# Mutating a minibinder against the ferric uptake regulation protein

How does a small protein grip a surface where greasy and charged groups lie side by side? This site on the bacterial ferric uptake regulation protein mixes leucine, isoleucine and tyrosine with arginines, lysines and glutamates, so a binder must cover hydrocarbon without stranding charges away from water.

Target sequence: MAERLNEILSELSGRGFRLTRIRRGVVELFITNALPLSALEVISMLGQSITTFNKTTVYRELAFLKEHGVIKEIQFPHERAKRYELATGEHHHHLICLKCRKVEEIELEGDLEEQEKKILRSRGFHVTNHSLEFLGICQTCRWQA

Starting binder, 82 residues: QLPRETFTFELDLDDAAALLDDVVEAYDRENPDTDDDAGLQREVKKLSDGDGGDPNTARFRITFEVRADQPATLALLRRRQQ

In silico complex, binder last:
Amino acid sequence: MAERLNEILSELSGRGFRLTRIRRGVVELFITNALPLSALEVISMLGQSITTFNKTTVYRELAFLKEHGVIKEIQFPHERAKRYELATGEHHHHLICLKCRKVEEIELEGDLEEQEKKILRSRGFHVTNHSLEFLGICQTCRWQA
Amino acid sequence: QLPRETFTFELDLDDAAALLDDVVEAYDRENPDTDDDAGLQREVKKLSDGDGGDPNTARFRITFEVRADQPATLALLRRRQQ
Repeated sequence: MAERLNEILSELSGRGFRLTRIRRGVVELFITNALPLSALEVISMLGQSITTFNKTTVYRELAFLKEHGVIKEIQFPHERAKRYELATGEHHHHLICLKCRKVEEIELEGDLEEQEKKILRSRGFHVTNHSLEFLGICQTCRWQA
Repeated sequence: QLPRETFTFELDLDDAAALLDDVVEAYDRENPDTDDDAGLQREVKKLSDGDGGDPNTARFRITFEVRADQPATLALLRRRQQ
């Protein structure tokens, strides 16, 4: 946890960027929260630990962290708000329950490697990233009738 | 000082988050190439944690205070208040 935070902050500092209190706070939120967060959630959670800050700064910080590869933007198909999560370099996907709206993280065996190989062979397109989420009904909601 | 108009919404998580995204996007489009947010002030307050601890049923109050020289941002908020 703290080691991962220090790695990210050291990398940003090594590029010459300031490590403001807000920037550190936003990075900490994404490290301590496994599931993707909306800008509103970031603002709300920061307000519990950093009581005085410009809320416009959160949107600027999200844009900055996204631009520099620290976080990535995610759009869940059934939601209108944008969400963000750490860009860990490893692909992982989400299961989204349409009844209770709970989100779970999963890893796909092979992570679409076979399909990406077929795309390269058939189209000459080199896939460098993909986005995939599954919409359905979670176990709890399937048993509650 | 230019007058300001205040808008208050009480919404659940996704609606509140989406409204906030939309308003910020409209303001940024209206004010390109500036870090000046003096024309748009916003306050976000969590009113409840939601039923049974479900974060998607959490309630939020968002208050926007918009300076009169922001016609596109004002138009968006006026439409959403109706």

All structures and outcomes here are computed predictions, and no binding has been measured. Each trial mutates the current lead, the best design so far, and is compared with it.

## D14R+A16G

What happens to binding in the D14R+A16G variant?

It likely goes up, and this becomes the current lead. In the binder's first helix, Asp14 forms a salt bridge with target Arg101 but sits near the like charge of target Glu79. Arg14 removes that conflict, though it now lies near Arg101. Binder position 16 only grazes target Leu40 either way, while binder Leu13 gains contact with it. These mixed changes don't clearly explain the gain.

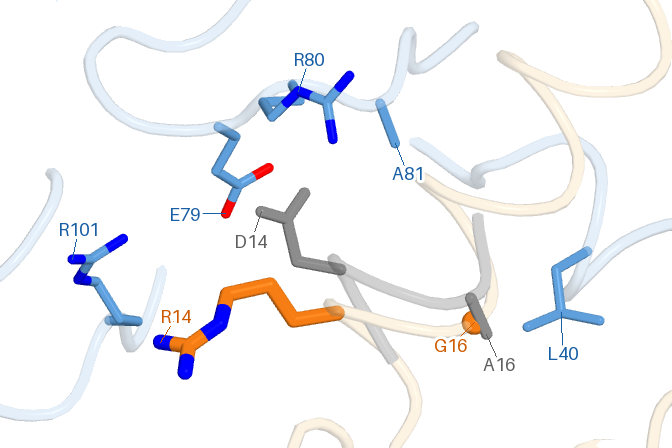
D14R+A16G near target Leu40, Glu79 and Arg101, with old side chains gray, new ones orange and target residues blue. Throughout, dashed lines are the polar contacts of just the one model drawn; some don't hold up in repeat predictions, and the text doesn't count them.

## R14W+E43N+I62V

Would the binder bind better or worse after R14W+E43N+I62V?

Much worse, by prediction, with no reliable bound arrangement. Binder position 14 becomes aromatic, and Ile62, resting on target Leu40 from the third strand, is shortened. Binder Glu43 has no lasting contact to lose. The cause remains unresolved.

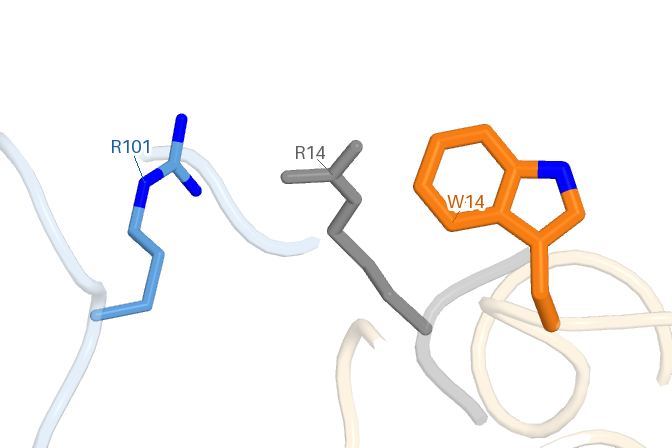
R14W beside target Arg101, overlaid on the earlier design's pose.

## L13R+Q41S

Does binding get worse or better with L13R+Q41S?

Far worse, the prediction suggests. Binder Leu13 lies against target Leu40 and Glu41. Arginine gains a salt bridge to Glu41 but leaves Leu40 and approaches target Arg83, so lost packing and repulsion may outweigh the new pairing. Binder Ser41 loses only a glancing contact with target Asn54.

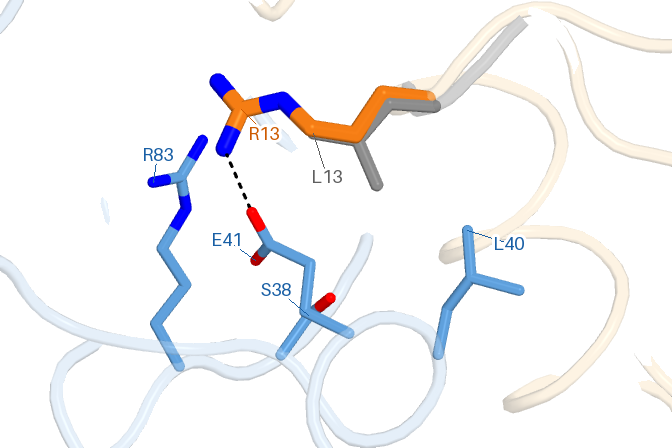
L13R among target Leu40, Glu41 and Arg83.

## R14W+D21Q

Does R14W+D21Q raise, lower or preserve binding?

It sharply lowers predicted binding, leaving the binder's placement uncertain. Asp21, in the binder's first helix, hydrogen-bonds to target Tyr59 and the backbone of target Lys82. Longer, neutral glutamine may fit poorly there, although binder Trp14 could also be responsible.

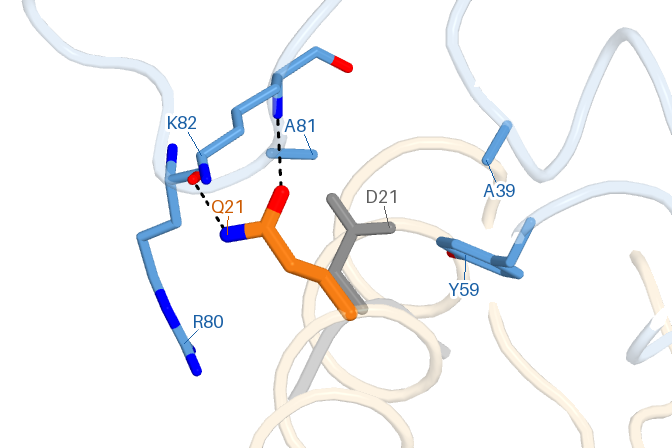
D21Q near target Tyr59, Ala81 and Lys82.

## A18R+D37N

How does A18R+D37N compare with the current lead in affinity?

It is predicted to fall far short. Binder Arg18 presses a positive charge against target Arg80. In a binder loop, Asn37 exchanges aspartate's salt bridge with target Arg60 for a hydrogen bond to the target Thr56 backbone. Both mutations plausibly worsen the match to this basic surface.

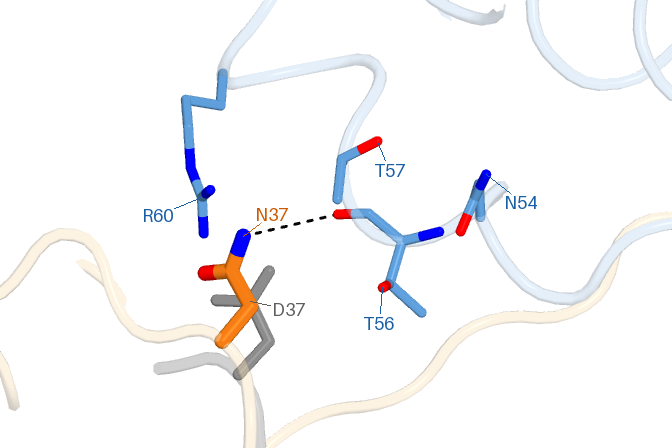
D37N near target Thr56, Thr57 and Arg60.

## L20R+D37P+I62L

What happens to binding with L20R+D37P+I62L?

It is expected to drop steeply, and no dependable complex emerges. Binder Leu20 nestles against target Leu40 and Tyr59, probably a costly place to bury arginine. However, binder Pro37 also cannot pair with target Arg60, and Leu62 reshapes another binder side chain facing Leu40.

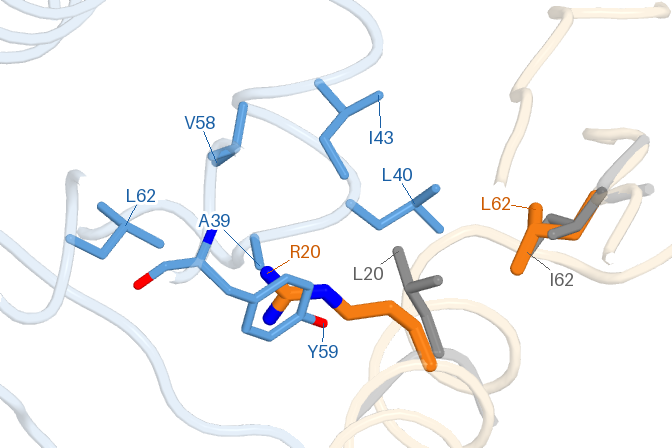
L20R+I62L near target Leu40, Ile43 and Tyr59, overlaid on the earlier design's pose.

## D22Y+D37N+Q41H

Would binding be better or worse after D22Y+D37N+Q41H?

Much worse, apparently, as the prediction finds no convincing placement. Binder Asp22 and Asp37 form salt bridges with target Arg80 and Arg60, respectively. Neutralizing them may matter more than replacing binder Gln41, which merely brushes target Asn54.

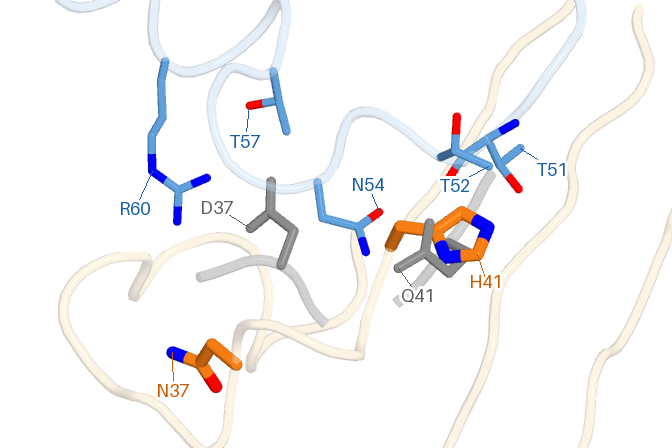
D37N+Q41H near target Asn54, Thr57 and Arg60, overlaid on the earlier design's pose.

## D21Q+V44D+F60T

Does D21Q+V44D+F60T make binding worse or better?

Far worse, as computed, with no trustworthy pose. From the binder's strands, Val44 and Phe60 cover target Leu40, a job that charged aspartate and small threonine probably do poorly. Binder Asp21 is also replaced, so the blame cannot be divided.

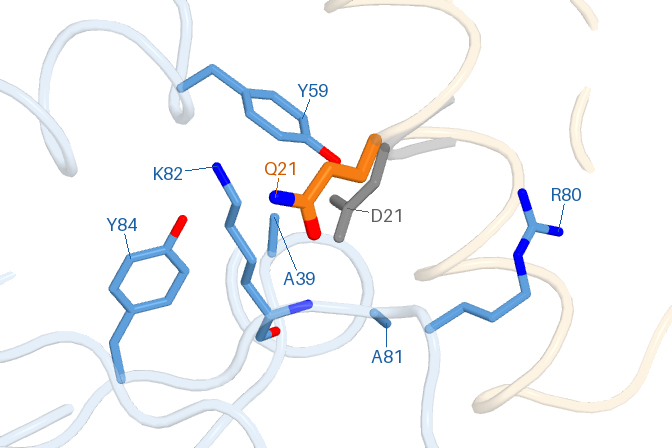
D21Q near target Tyr59 and Lys82, overlaid on the earlier design's pose.

## D28M+F60W

Is binding raised, lowered or preserved by D28M+F60W?

Predicted binding is raised, and both mutations join the current lead. Binder Asp28 has no stable partner, whereas Met28 reaches target Thr56 and Arg60. Binder Trp60 keeps phenylalanine's contact with target Leu40 and extends to target Ser44. Elsewhere, binder Arg14 gains a salt bridge to target Glu79, while binder Asp37 loses its bridge to Arg60. Broader packing may explain the net gain.

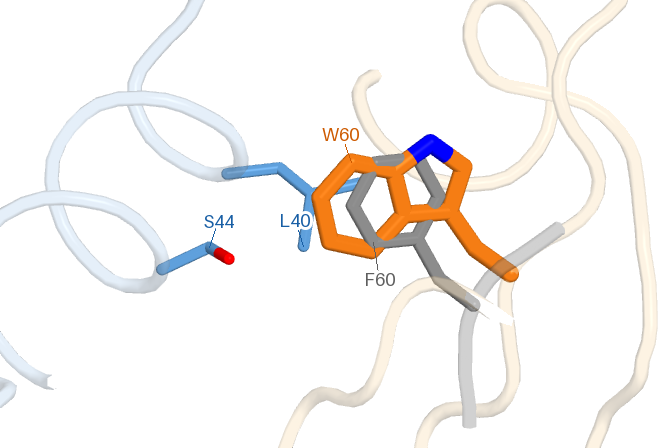
F60W beside target Leu40 and Ser44.

## L13H+T34Y+N56Y

How does the affinity of L13H+T34Y+N56Y compare with the current lead's?

It falls short in the prediction. In the binder's loops, Tyr34 adds packing against target Thr57 and Arg60, and Tyr56 reaches target Glu79 and Arg101. But binder His13 loses target Leu40, and binder Arg14 loses its hold on Glu79 and Arg101. The new contacts may displace more useful ones.

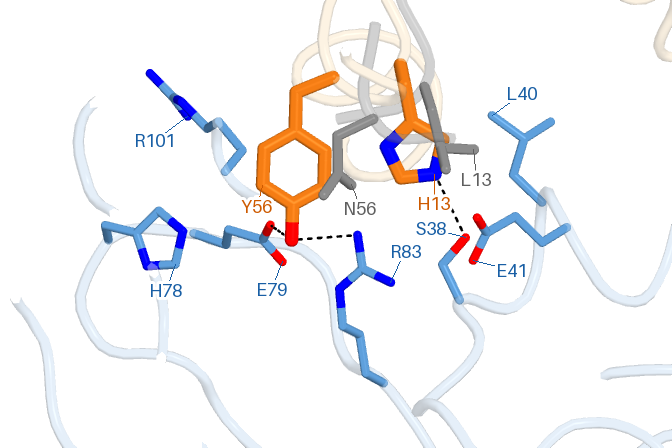
N56Y+L13H near target Leu40, Glu41, Glu79, Arg83 and Arg101.

## V24M+R42I+V44I

What does V24M+R42I+V44I do to binding?

Predicted binding goes up, making this the current lead. Binder Met24 keeps valine's contact with target Tyr59 and adds target Lys55 and Thr56. On the binder's second strand, Ile42 gives up arginine's hydrogen bonds but stays against Lys55, while Ile44 keeps target Leu40 and trades target Ser44 for Ile43. Together they may form a closer-fitting nonpolar face.

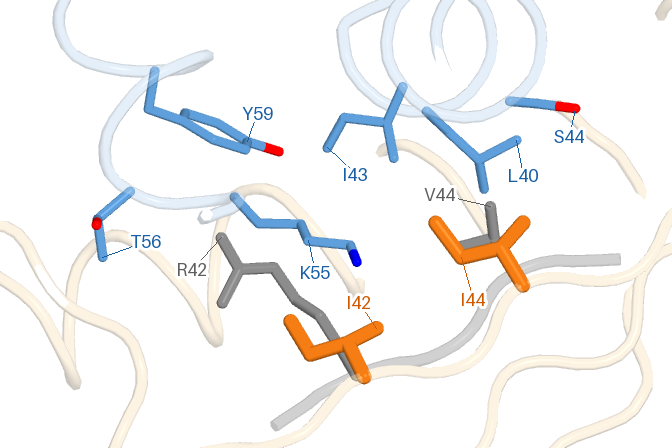
V44I+R42I near target Leu40, Ile43 and Lys55.

## R14Y+Y27Q

Would the binder hold better or worse after R14Y+Y27Q?

Much worse, by prediction. Binder Arg14 pairs with target Glu79 and hydrogen-bonds to the target Arg101 backbone, while binder Tyr27 leans on target Thr56. Neither replacement keeps a steady contact, which probably loosens the first helix at both ends.

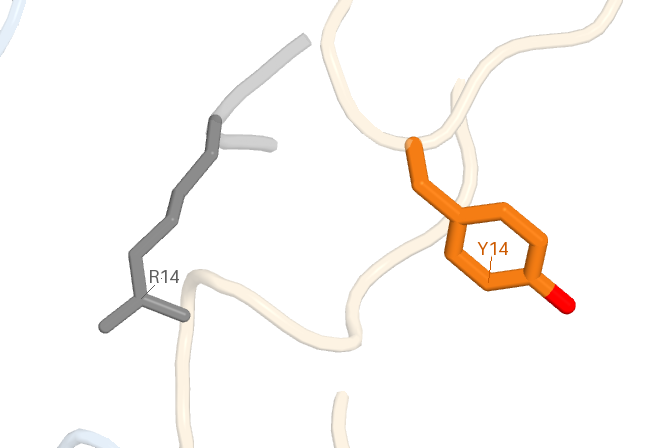
R14Y with the old binder overlaid on the new pose and no target residue close enough to draw.

## D21L+I42R

Does binding get worse or better with D21L+I42R?

Far worse, most likely, and the predicted placement is unreliable. Leucine cannot make binder Asp21's side-chain hydrogen bonds to target Tyr59 and Lys82. Earlier leads tolerate binder Arg42, so D21L is the likelier cause.

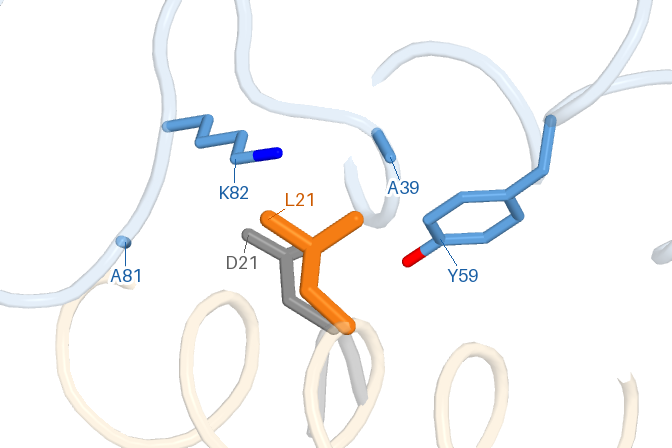
D21L near target Tyr59 and Lys82, overlaid on the earlier design's pose.

## A18L+I42A

Does A18L+I42A raise, lower or preserve binding?

It roughly preserves predicted binding, and the current lead stays. Binder Leu18 touches target Arg80 and Ala81, as alanine does. Binder Ala42 swaps packing against target Lys55 for a backbone hydrogen bond, and binder Asp22 loses its salt bridge. Both mutated positions seem tolerant, unless their effects cancel.

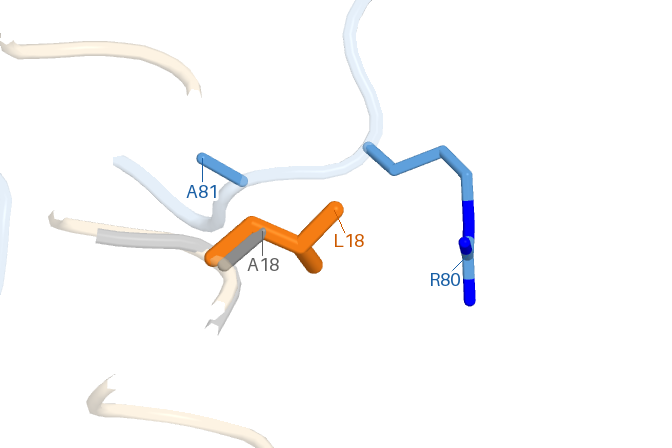
A18L beside target Arg80 and Ala81.

## D36Q+I42W

How does D36Q+I42W measure up to the current lead?

Its predicted affinity is lower. Binder Trp42 spreads across target Ile43, Lys55 and Tyr59, and the backbone of binder Gln36 hydrogen-bonds to target Asn54. However, binder Met24 loses Lys55, and binder Arg14 no longer rests against target Glu79. The bulky ring may disturb existing packing.

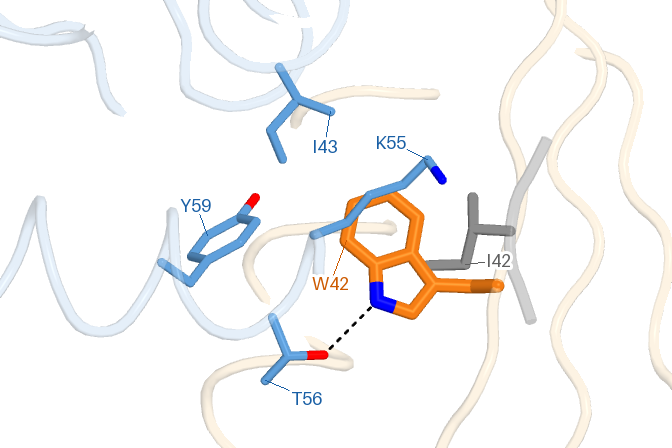
I42W among target Ile43, Lys55, Thr56 and Tyr59.

## A17W+N56Y

What happens to binding in the A17W+N56Y variant?

It is predicted to fall sharply. Binder Ala17 only skims the target, while Trp17 presses on target Ser38, Leu40, Glu41, Ala81 and Arg83. Binder Tyr56 hydrogen-bonds to target Glu79, binder Arg14 loses its salt bridge there, and the pose shifts. Tryptophan may act as a wedge, tyrosine may compete with Arg14, or both.

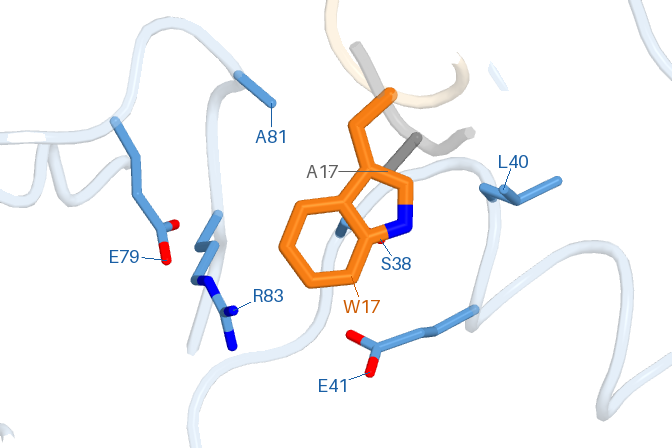
A17W among target Ser38, Leu40, Glu41, Ala81 and Arg83.

## M24V+G39A

Would binding be better or worse after M24V+G39A?

Neither, it is expected to be similar, so the current lead stays. Binder Val24 loses target Lys55 but retains target Thr56 and Tyr59, and binder loop position 39 has no steady contact either way. Methionine's extra reach thus seems dispensable.

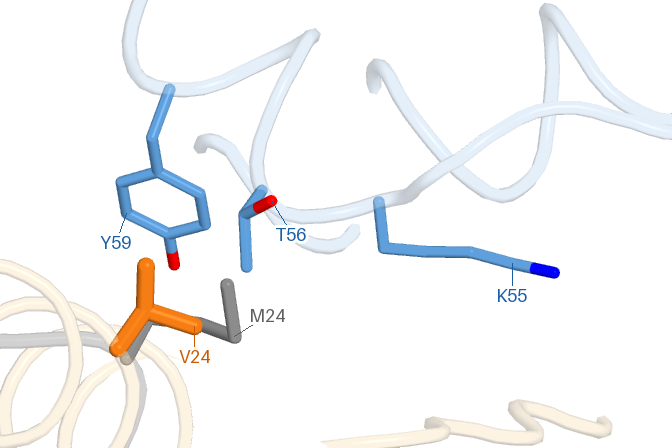
M24V beside target Lys55, Thr56 and Tyr59.

## D14R+A16G+V24M+D28M+R42I+V44I+F60W

Which design ranks best overall?

The one carrying these mutations, which is predicted to bind far better than the start and has a confidently modelled interface.

Final sequence: QLPRETFTFELDLRDGAALLDDVMEAYMRENPDTDDDAGLQIEIKKLSDGDGGDPNTARWRITFEVRADQPATLALLRRRQQ

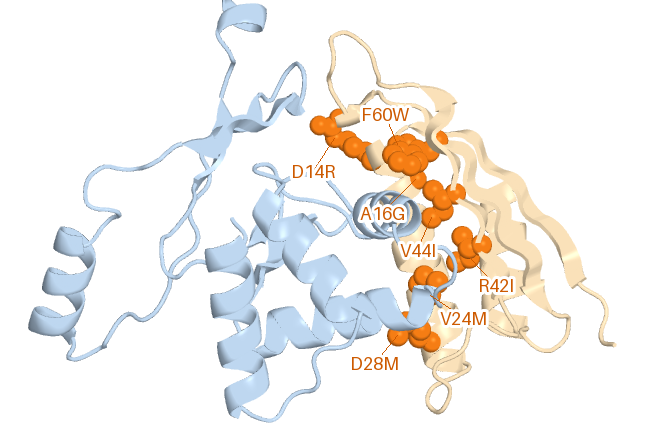
The final complex, with the target pale blue, the binder pale orange and side chains that differ from the start as orange spheres.

What does this target want from a binder?

The predictions favor a nonpolar face over target Leu40, Ile43 and Tyr59, supplied by binder Leu20, Met28, Ile44, Trp60 and Ile62, with methionine or valine at 24 and leucine at 13 nearby. Around it they favor matched polar groups: binder Asp21 for target Tyr59 and the Lys82 backbone, binder Arg14 for target Glu79, and binder aspartates at 22 and 37 near the target's basic residues. Since the mutations come in groups, these individual roles are inferences.

The predictions disfavor charges at binder positions 13, 20 and 44, arginine at 18, aromatics at 14, and any tested replacement of Asp21. Variants with tryptophan at binder position 17 or 42, or tyrosine at 56, also fare worse despite new contacts, so added bulk appears useful only where it fits alongside the existing interface.